Shaping a minibinder for a Sorangium cellulosum endonuclease-like domain

A tryptophan in the target's last helix sits in the middle of a site lined with greasy side chains and edged by a strand and several arginines. The target is a PD-(D/E)XK endonuclease-like domain-containing protein from Sorangium cellulosum. All structures and outcomes here are computed, and none has been measured.

Target sequence: MPRPDLTVSRGGRVVMVLDTKYRDLAAKEIGDGILYQLSIYGVAFCPAEPAPPVPVVALYPGDASRAEETAVELCAPGRRPIPIYLRPVEWVEASRAVRSAGGRSRAVALAEGWIRAT

Starting binder, 88 residues: EIRFEIEEDDRIIEEELEEAKDDEDDFEAELFRMQIVLVRILVFYFDESDDDDDIEIKFNVEDDDNIKYFVFRLFDDDDEEEFEIDED

The predicted pose of the binder on its target:
């Protein structure tokens, strides 16, 4: 069984897979190897119908204002399409949001950008 | 800023790779801290959710011959999150 960095479960079912990538993954390191790994996660965690497909999100350090979000759909024979997202994380802002007393709402906004379906 | 670092030449990259070998444990600790920050942010997000279902965030950590993970469980109307460390 592949082991992504993070899984989120709701009511005992995995509803999202998240994986983290190294800081040097800005535009040039999203290649066939990364997509292959994420596809393995998508296949391994895809539930049987009627449960919806589990999205796979790769998070990497980057500048969200200049980020190149990548969204692909894994299409394999005999399987439902599985959404795969590669999204940047503004690391300094995320760290500040966690440590500050007033940072909870900013943290929620950051997470919404990471996990939203688009 | 970050633009400056992105345009490093090959010699600088080779020096960083050699230093990274000596700092491999520090790199893994920094990556772990980043992952913990991400988990804390996800906890804030799902804790604000008005969902009645239990939310569980599992964070997998690779160790030598052992599989380790942290589990963060969020309960409806709970003020505290439950943390577990398990070793297989």
């Amino acid at each position: 069984m592949p082991r992504p960095d993070l899984t989120v479960s709701r009511g005992g079912r995995v509803v999202m897979v998240l994986d983290t990538k190294y800081r040097d993954l800005a535009a040039k390191e999203i290649g066939d190897g990364i997509l292959y790994q994420l596809s393995i996660y998508g296949v391994a965690f895809c539930p049987a119908e009627p449960a919806p497909p589990v999205p796979v999100v790769a998070l990497y350090p980057g500048d969200a204002s200049r980020a190149e979000e990548t969204a692909v759909e894994l299409c394999a024979p005999g399987r439902r399409p599985i959404p795969i997202y590669l999204r940047p994380v503004e690391w300094v802002e995320a760290s500040r949001a966690v440590r500050s007393a007033g940072g909870r709402s900013r943290a929620v906004a950051l997470a919404e950008g990471w996990i939203r379906a688009t | 800023e970050i633009r400056f670092e992105i345009e490093e030449d090959d010699r600088i990259i080779e020096e960083e790779l050699e230093e990274a070998k000596d700092d491999e444990d520090d790199f893994e600790a920094e990556l772990f801290r980043m992952q913990i920050v991400l988990v804390r942010i996800l906890v804030f997000y799902f804790d604000e959710s008005d969902d009645d279902d239990d939310i569980e965030i599992k964070f997998n950590v690779e160790d030598d011959d052992n599989i380790k993970y942290f589990v963060f469980r969020l309960f409806d109307d709970d003020d505290e999150e439950e943390f577990e460390i398990d070793e297989d």

The binder lays its second helix across the site and pairs its first strand with the target's edge strand. Each trial edits the running best, initially the starting binder, and is compared with it.

How would you describe the predicted impact of Leu38→Val/Phe44→Leu/Asp51→Pro/Phe59→Trp on binding? Positive, and these edits enter the running best. On the second helix, Val38 trades the target's Val89 for Leu6, Leu59 and Trp91 while keeping Trp114, and Leu44 retains only Ala107. Loop residue Pro51 gives up a salt bridge to the target's Arg10, and strand residue Trp59 still meets Leu6. The compact valine may seat the helix better, though no edit is isolated.

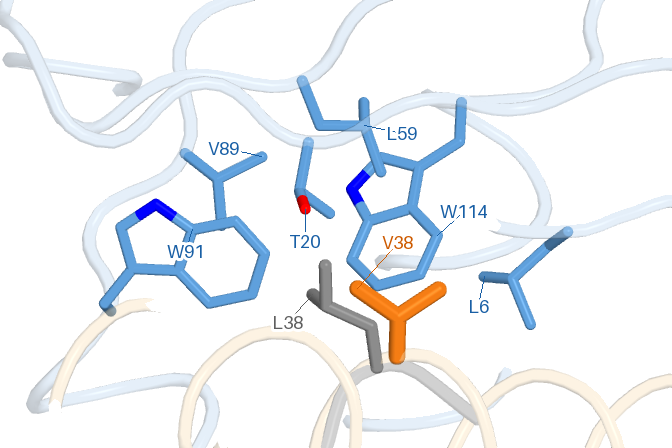
Leu38→Val among Leu6, Leu59, Val89, Trp91 and Trp114, with the old side chain gray, the new one orange and the target's residues blue. Dashes in these pictures mark polar contacts in a single prediction; only those that persist from model to model count as bonds in the text.

Does modelled binding get worse or better with Gln35→Leu/Asp50→Met/Ile57→His/Ile67→Met? Far worse, with no reliable placement of the binder. Helix residue Gln35 had hydrogen-bonded to the target's Asp5 and Thr20, which leucine's side chain cannot do, and loop residue Asp50 had paired with Arg10. The two strand isoleucines only grazed the target, but may support the binder's fold.

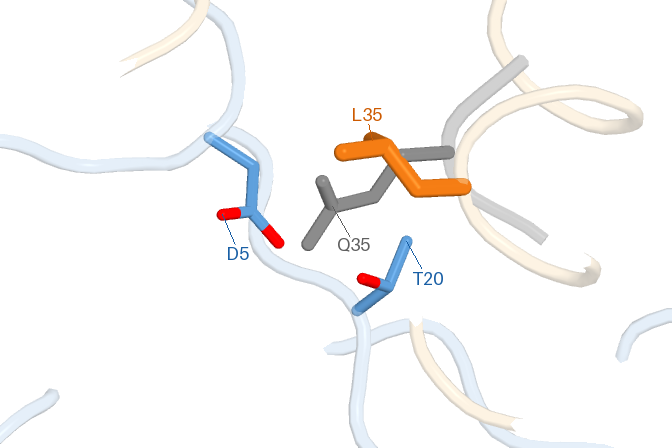
Gln35→Leu beside the target's Asp5 and Thr20.

Is Asp50→Arg/Asn60→Arg expected to enhance or reduce affinity? It is expected to enhance it, and both edits are carried forward. Arg50 loses the salt bridge to the target's Arg10, so that bridge appears dispensable. On the first strand, Arg60 keeps backbone pairing with the target's Asp5 and hydrogen-bonds to the backbone of Arg3 instead of Pro4. Added positive charge on this acidic binder might also help.

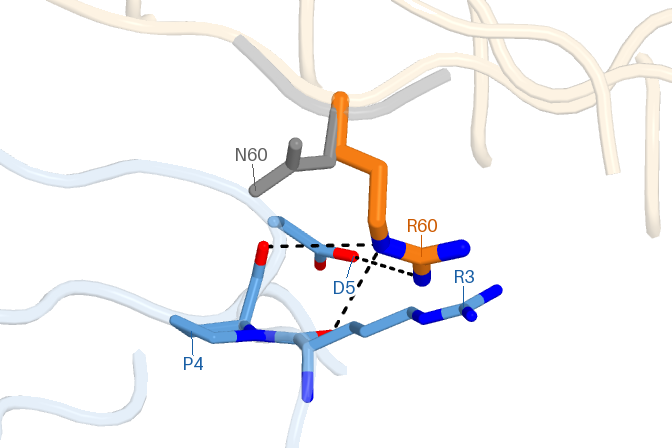
Asn60→Arg beside the target's Arg3, Pro4 and Asp5.

Would the binder be predicted to bind better or worse after Met34→Leu/Glu48→Arg/Ile67→Val/Asp86→Lys? Neither, so the running best stays. Helix residue Leu34 keeps the target's Trp91, swapping Tyr22 and Pro61 for Thr20 and Val89. Arg48 turns a salt bridge with the target's Arg104 into a like-charge encounter, with no evident net cost. Val67 hardly reaches the target, and Lys86 has no lasting contact.

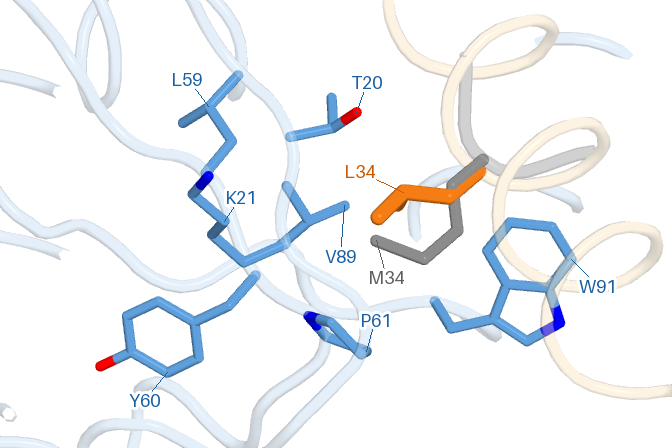
Met34→Leu near the target's Thr20, Pro61, Val89 and Trp91.

What is the computed impact of Val38→Thr/Ile41→Leu? Negligible, most likely, and neither is kept. Both helix positions stay against the target's Trp114, although Thr38 loses Leu59 and Trp91, and Leu41 loses Ala94 and Ala111. The binder's Met34 picks up the target's Leu59 and Tyr60, perhaps compensating.

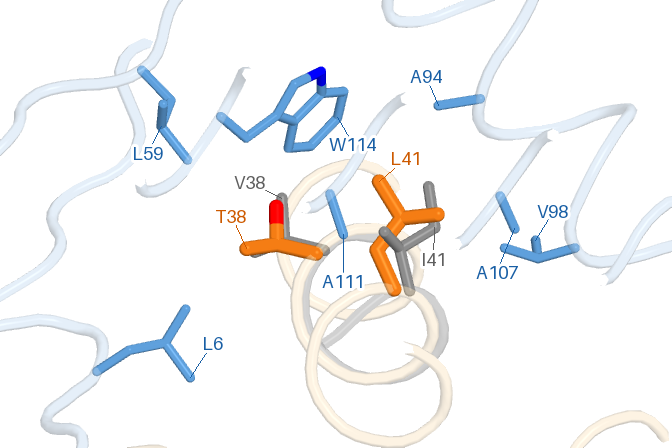
Ile41→Leu/Val38→Thr among the target's Leu6, Leu59, Ala94, Ala111 and Trp114.

Does predicted binding worsen or improve with Arg33→His/Glu48→Ile? Most likely neither, and the edits are dropped. On the helix, His33 reaches the target's Trp91, while Ile48 rests against Arg104 and Val108. The binder's Asp47 and position 48 both lose salt bridges to Arg104, suggesting that nonpolar contact can serve here too.

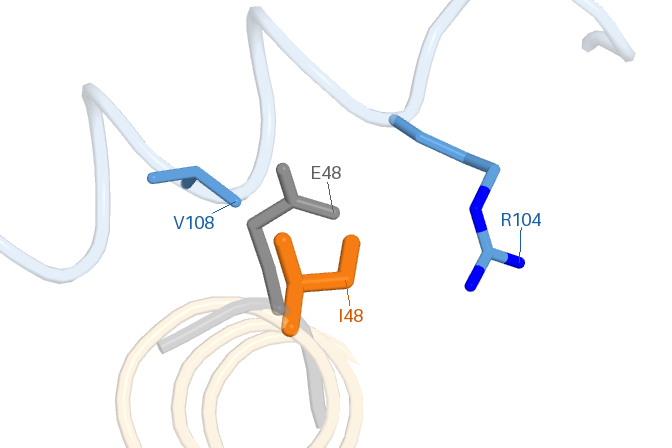
Glu48→Ile beside the target's Arg104 and Val108.

Should Glu30→Lys/Val37→Leu/Ile57→Arg/Lys58→Glu raise or lower modelled affinity? It is expected to lower it sharply, leaving the binder's position uncertain. On the helix, Glu30 had touched the target's Tyr22, and Val37 had nestled against Trp91 and Ala94, where leucine may be too long. Arg57 puts charge into a greasy position next to residue 58, whose backbone had paired with the target's Thr7. Any of these could contribute.

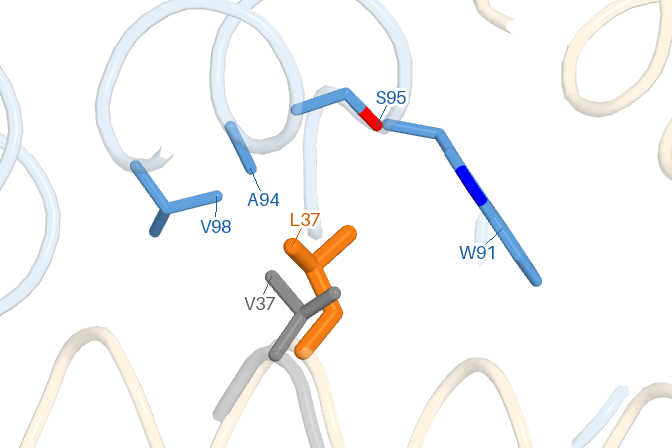
Val37→Leu near the target's Trp91, Ala94, Ser95 and Val98.

Would modelled binding be better or worse after Ile41→Leu/Leu42→Glu? Much worse, and no dependable complex emerges. Leu41 was tolerated earlier, so suspicion falls on its helix neighbour. Leu42 lay at the fringe of the target's Leu18, Trp114 and Ile115, oily surroundings in which glutamate's charge would be costly to bury.

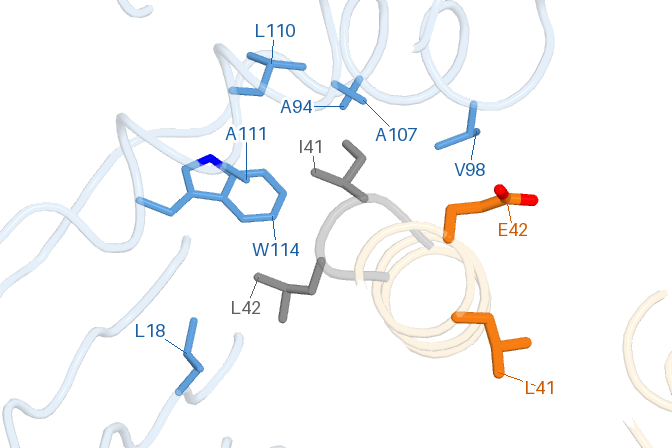
Ile41→Leu/Leu42→Glu laid onto the earlier design's pose, near the target's Leu18, Ala111 and Trp114.

How is Leu44→Ile/Tyr45→Phe predicted to affect binding? Negligibly, so the running best is unchanged. Late in the helix, Ile44 adds the target's Arg104 to its contact with Ala107. Phe45 keeps Val108, Ala111, Glu112 and Ile115, implying that the ring matters more than the hydroxyl.

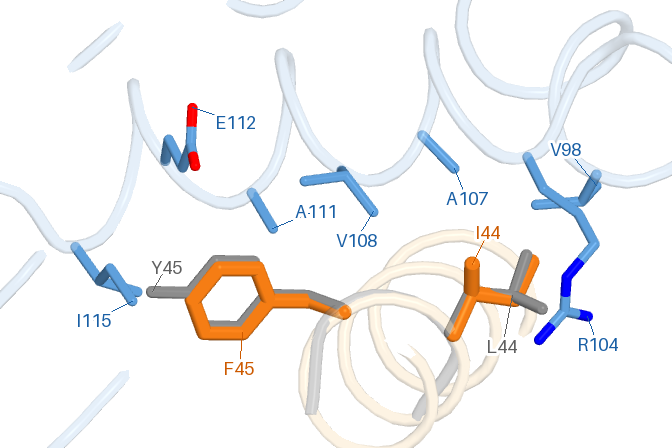
Tyr45→Phe/Leu44→Ile along the target's Arg104, Ala107, Val108, Ala111 and Ile115.

Does computed binding get worse or better with Ile41→Ser/Asp88→Ala? Most likely neither, and both are set aside. Ser41 keeps only the target's Trp114, losing Ala94, Val98, Ala107 and Ala111, while terminal Ala88 forfeits a salt bridge to Arg3. Bulk at position 41 seems optional.

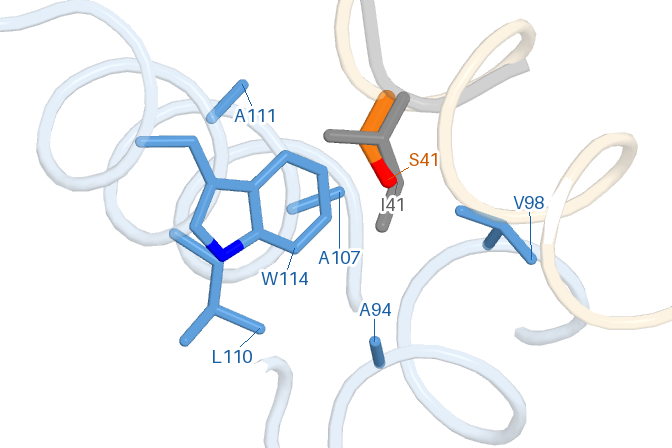
Ile41→Ser among the target's Ala94, Val98, Ala107, Ala111 and Trp114.

Is Phe27→Leu/Tyr69→Met expected to enhance or reduce affinity? It is expected to do neither, and is not retained. Early in the helix, Leu27 takes over the contact with the target's Tyr22, which apparently needs no aromatic partner. On the second strand, Met69 loses just a faint touch of the target's Arg3.

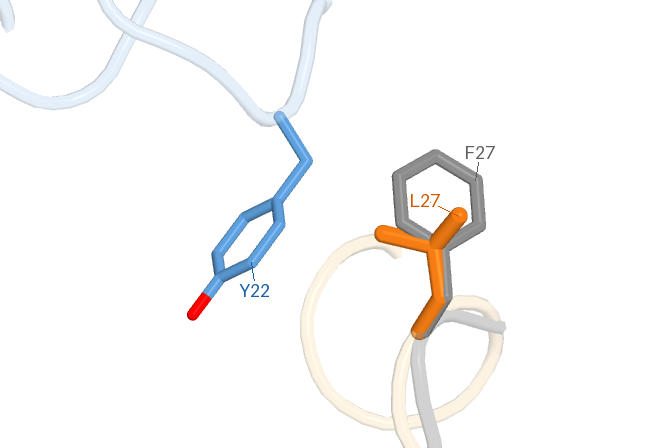
Phe27→Leu beside the target's Tyr22.

Would the binder bind better or worse after Leu31→Gly/Val37→Thr? Predicted binding is similar, so the running best stands. Helix residue Gly31 loses the target's Thr20 and only brushes Tyr22. Thr37 keeps Trp91 and Ala94 and adds Val98, probably because it shares valine's branched shape.

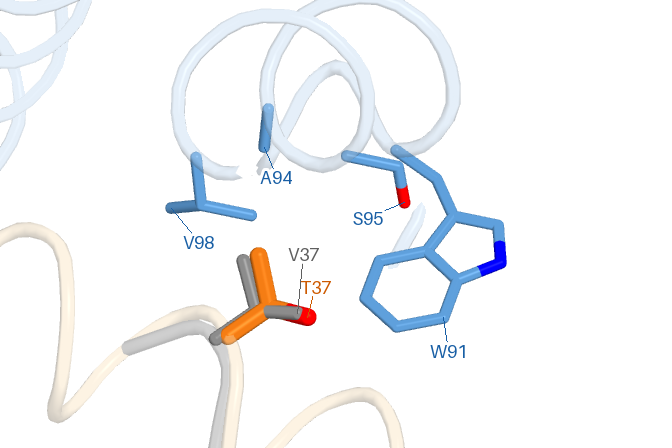
Val37→Thr near the target's Trp91, Ala94 and Val98.

How would you describe the modelled impact of Phe27→Asn/Tyr45→Phe/Asp53→Ser/Trp59→Asn? Negative, and the set is discarded. Asn27 and Phe45 preserve their contacts. Loop residue Ser53 loses the salt bridge to the target's Arg10 and its contact with Gly11. Asn59 gains a hydrogen bond to the backbone of the target's Asp5 but offers Leu6 a small polar neighbour. The lost charge and lost ring are both plausible causes.

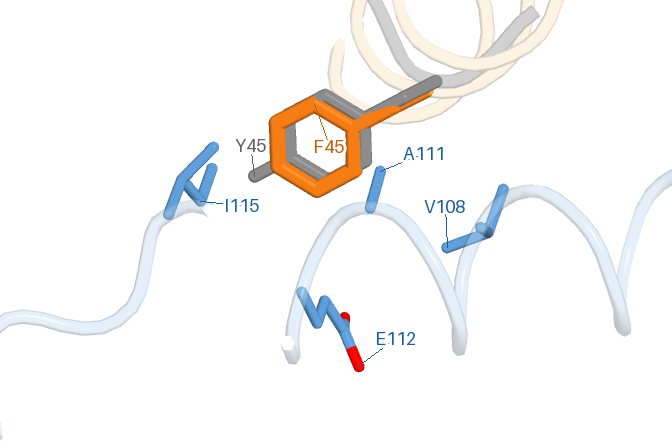
Tyr45→Phe beside the target's Val108, Ala111, Glu112 and Ile115.

Does predicted binding fall or rise with Phe27→Tyr/Glu30→Ser? Most likely neither, and nothing is carried forward. Both helix residues still touch the target's Tyr22, so this end of the interface seems to accept varied sizes and polarities.

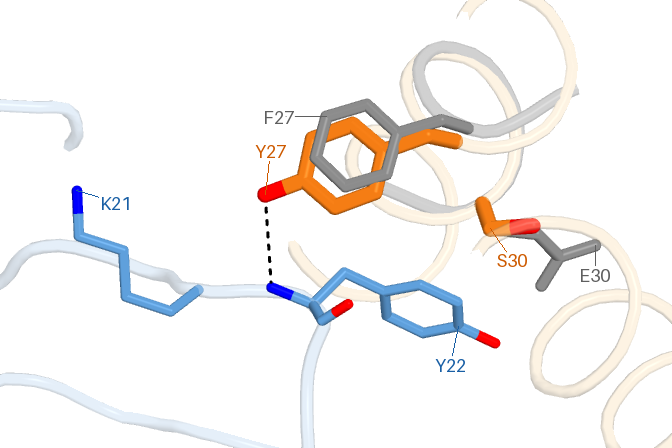
Phe27→Tyr/Glu30→Ser near the target's Lys21 and Tyr22.

Is Glu14→Leu/Met34→Val/Ile41→Ala/Asp53→Glu expected to strengthen or weaken binding? It is expected to strengthen it, giving a new running best. Val34 keeps only the target's Trp91 and Ala41 only Trp114, while the binder's Arg33 gains Trp91 and Val37 gains Val98. Glu53 preserves the salt bridge to the target's Arg10, and Leu14, on the first helix, makes no lasting contact. Smaller side chains may let the second helix settle, though the credit cannot be divided.

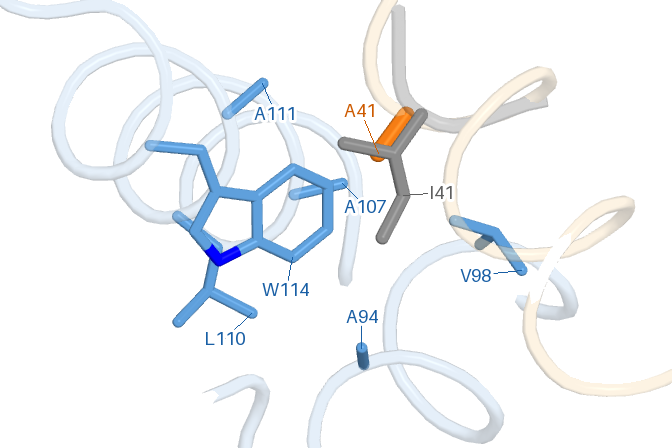
Ile41→Ala among the target's Ala94, Val98, Ala107, Ala111 and Trp114.

Would computed binding be better or worse after Phe46→Tyr/Glu87→Asp? It should be similar, and the edits are left behind. Helix residue Tyr46 meets the target's Val8 as phenylalanine did, so a hydroxyl seems tolerated. Position 87, in the tail, has no regular partner either way.

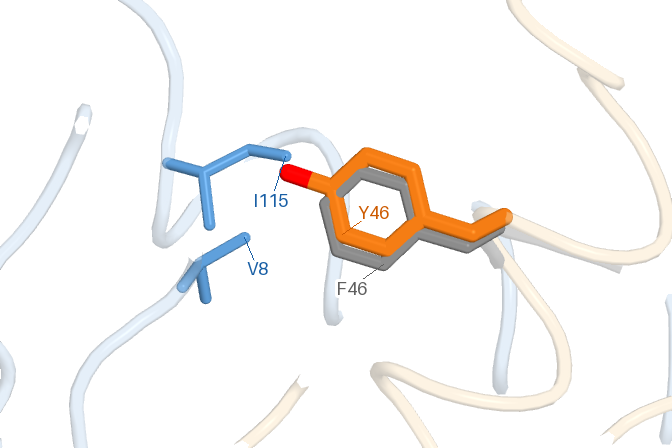
Phe46→Tyr near the target's Val8 and Ile115.

What is the predicted impact of Leu42→Tyr/Tyr45→Lys/Ile57→Val/Arg60→His? Strongly negative, and the binder shifts. Lys45 only skims the target's Ile115, abandoning Val108, Ala111 and Glu112, while bulky Tyr42 reaches Val8, Leu18 and Ile115. Val57 meets the target's Val8 and His60 keeps its backbone pairing, but the binder's Val37 loses Trp91 and Ala94. Removing one ring and adding another may unseat the helix.

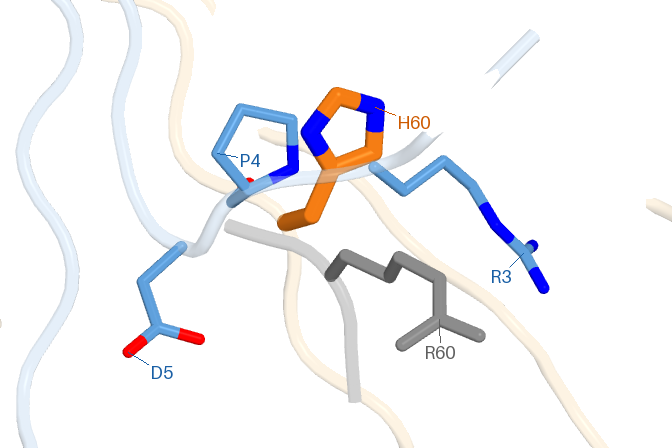
Arg60→His beside the target's Arg3, Pro4 and Asp5.

Does modelled binding get worse or better with Phe27→Asp/Ile55→Thr/Glu56→Asn/Lys58→Ser? Worse, most likely, so the running best holds. Asp27 scarcely reaches the target. Along the strand, Thr55 still touches the target's Arg10, and Asn56 and Ser58 keep backbone bonds to Ser9 and Thr7. However, the binder's Glu53 loses its salt bridge to Arg10, which may account for the decline.

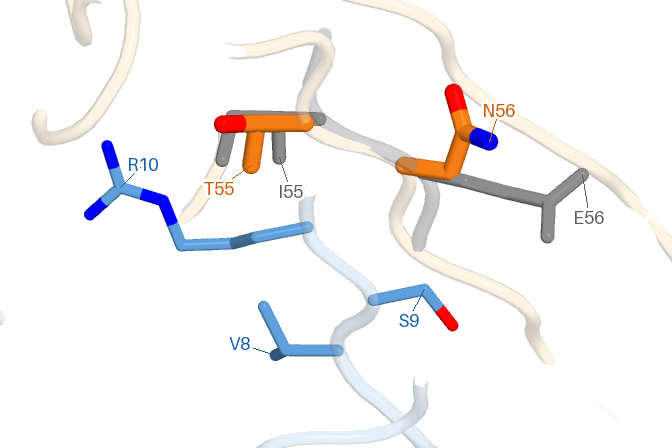
Ile55→Thr/Glu56→Asn along the target's Val8, Ser9 and Arg10.

Is Arg11→Asp/Ile85→Val expected to enhance or reduce affinity? It is expected to reduce it, and is rejected. Neither position, in the first helix and the tail respectively, has lasting contact with the target before or after. The contacts do not explain this result.

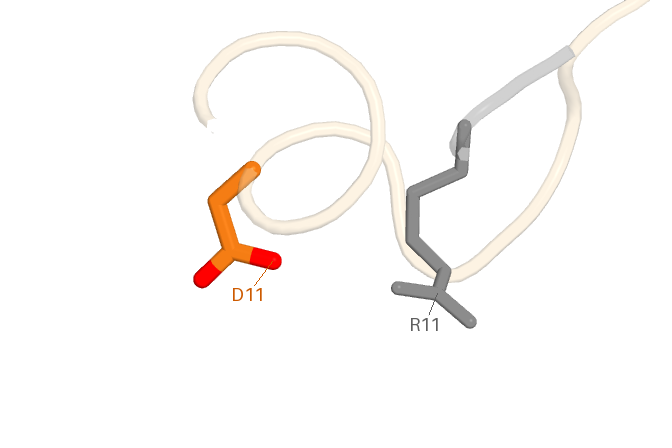
Arg11→Asp, with the old binder laid onto the new pose and no target residue close enough to draw.

The overall best combines Leu38→Val/Phe44→Leu/Asp51→Pro/Phe59→Trp, Asp50→Arg/Asn60→Arg and Glu14→Leu/Met34→Val/Ile41→Ala/Asp53→Glu. It is predicted to bind far better than the starting binder, with a confidently modelled interface.

Final sequence: EIRFEIEEDDRIILEELEEAKDDEDDFEAELFRVQIVVVRALVLYFDESRPDEDIEIKWRVEDDDNIKYFVFRLFDDDDEEEFEIDED

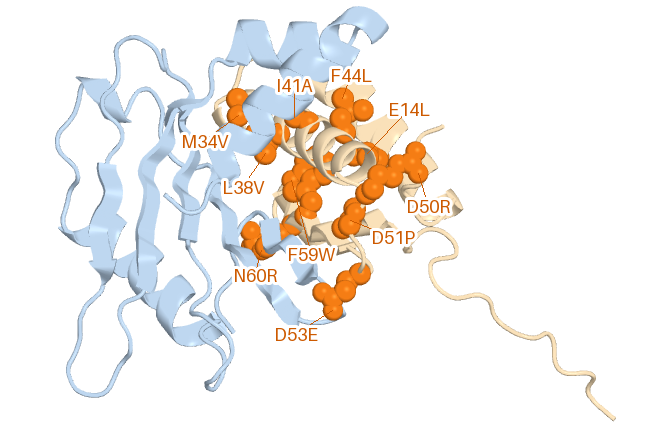
The final complex, with the target pale blue, the binder pale orange and side chains that differ from the start as orange spheres.

So what does this target want? The predictions favor a helix with compact side chains at binder positions 34, 37, 38 and 41, facing the target's Trp91 and Trp114. They favor an aromatic ring at 45 over the target's Val108, Ala111 and Ile115, leucine at 42, and glutamine at 35 to bond with Asp5 and Thr20. The binder's strand should pair through 56, 58 and 60 with the target's Ser9, Thr7 and Asp5, with an aromatic at 59 for Leu6 and an acid at loop position 53 for Arg10. Binder positions 27 and 48 appear forgiving. Since every trial combined edits, the cautions are inferences: avoid charge at 42, 45 and 57, and avoid losing the hydrogen bonds at 35 or the salt bridge at 53.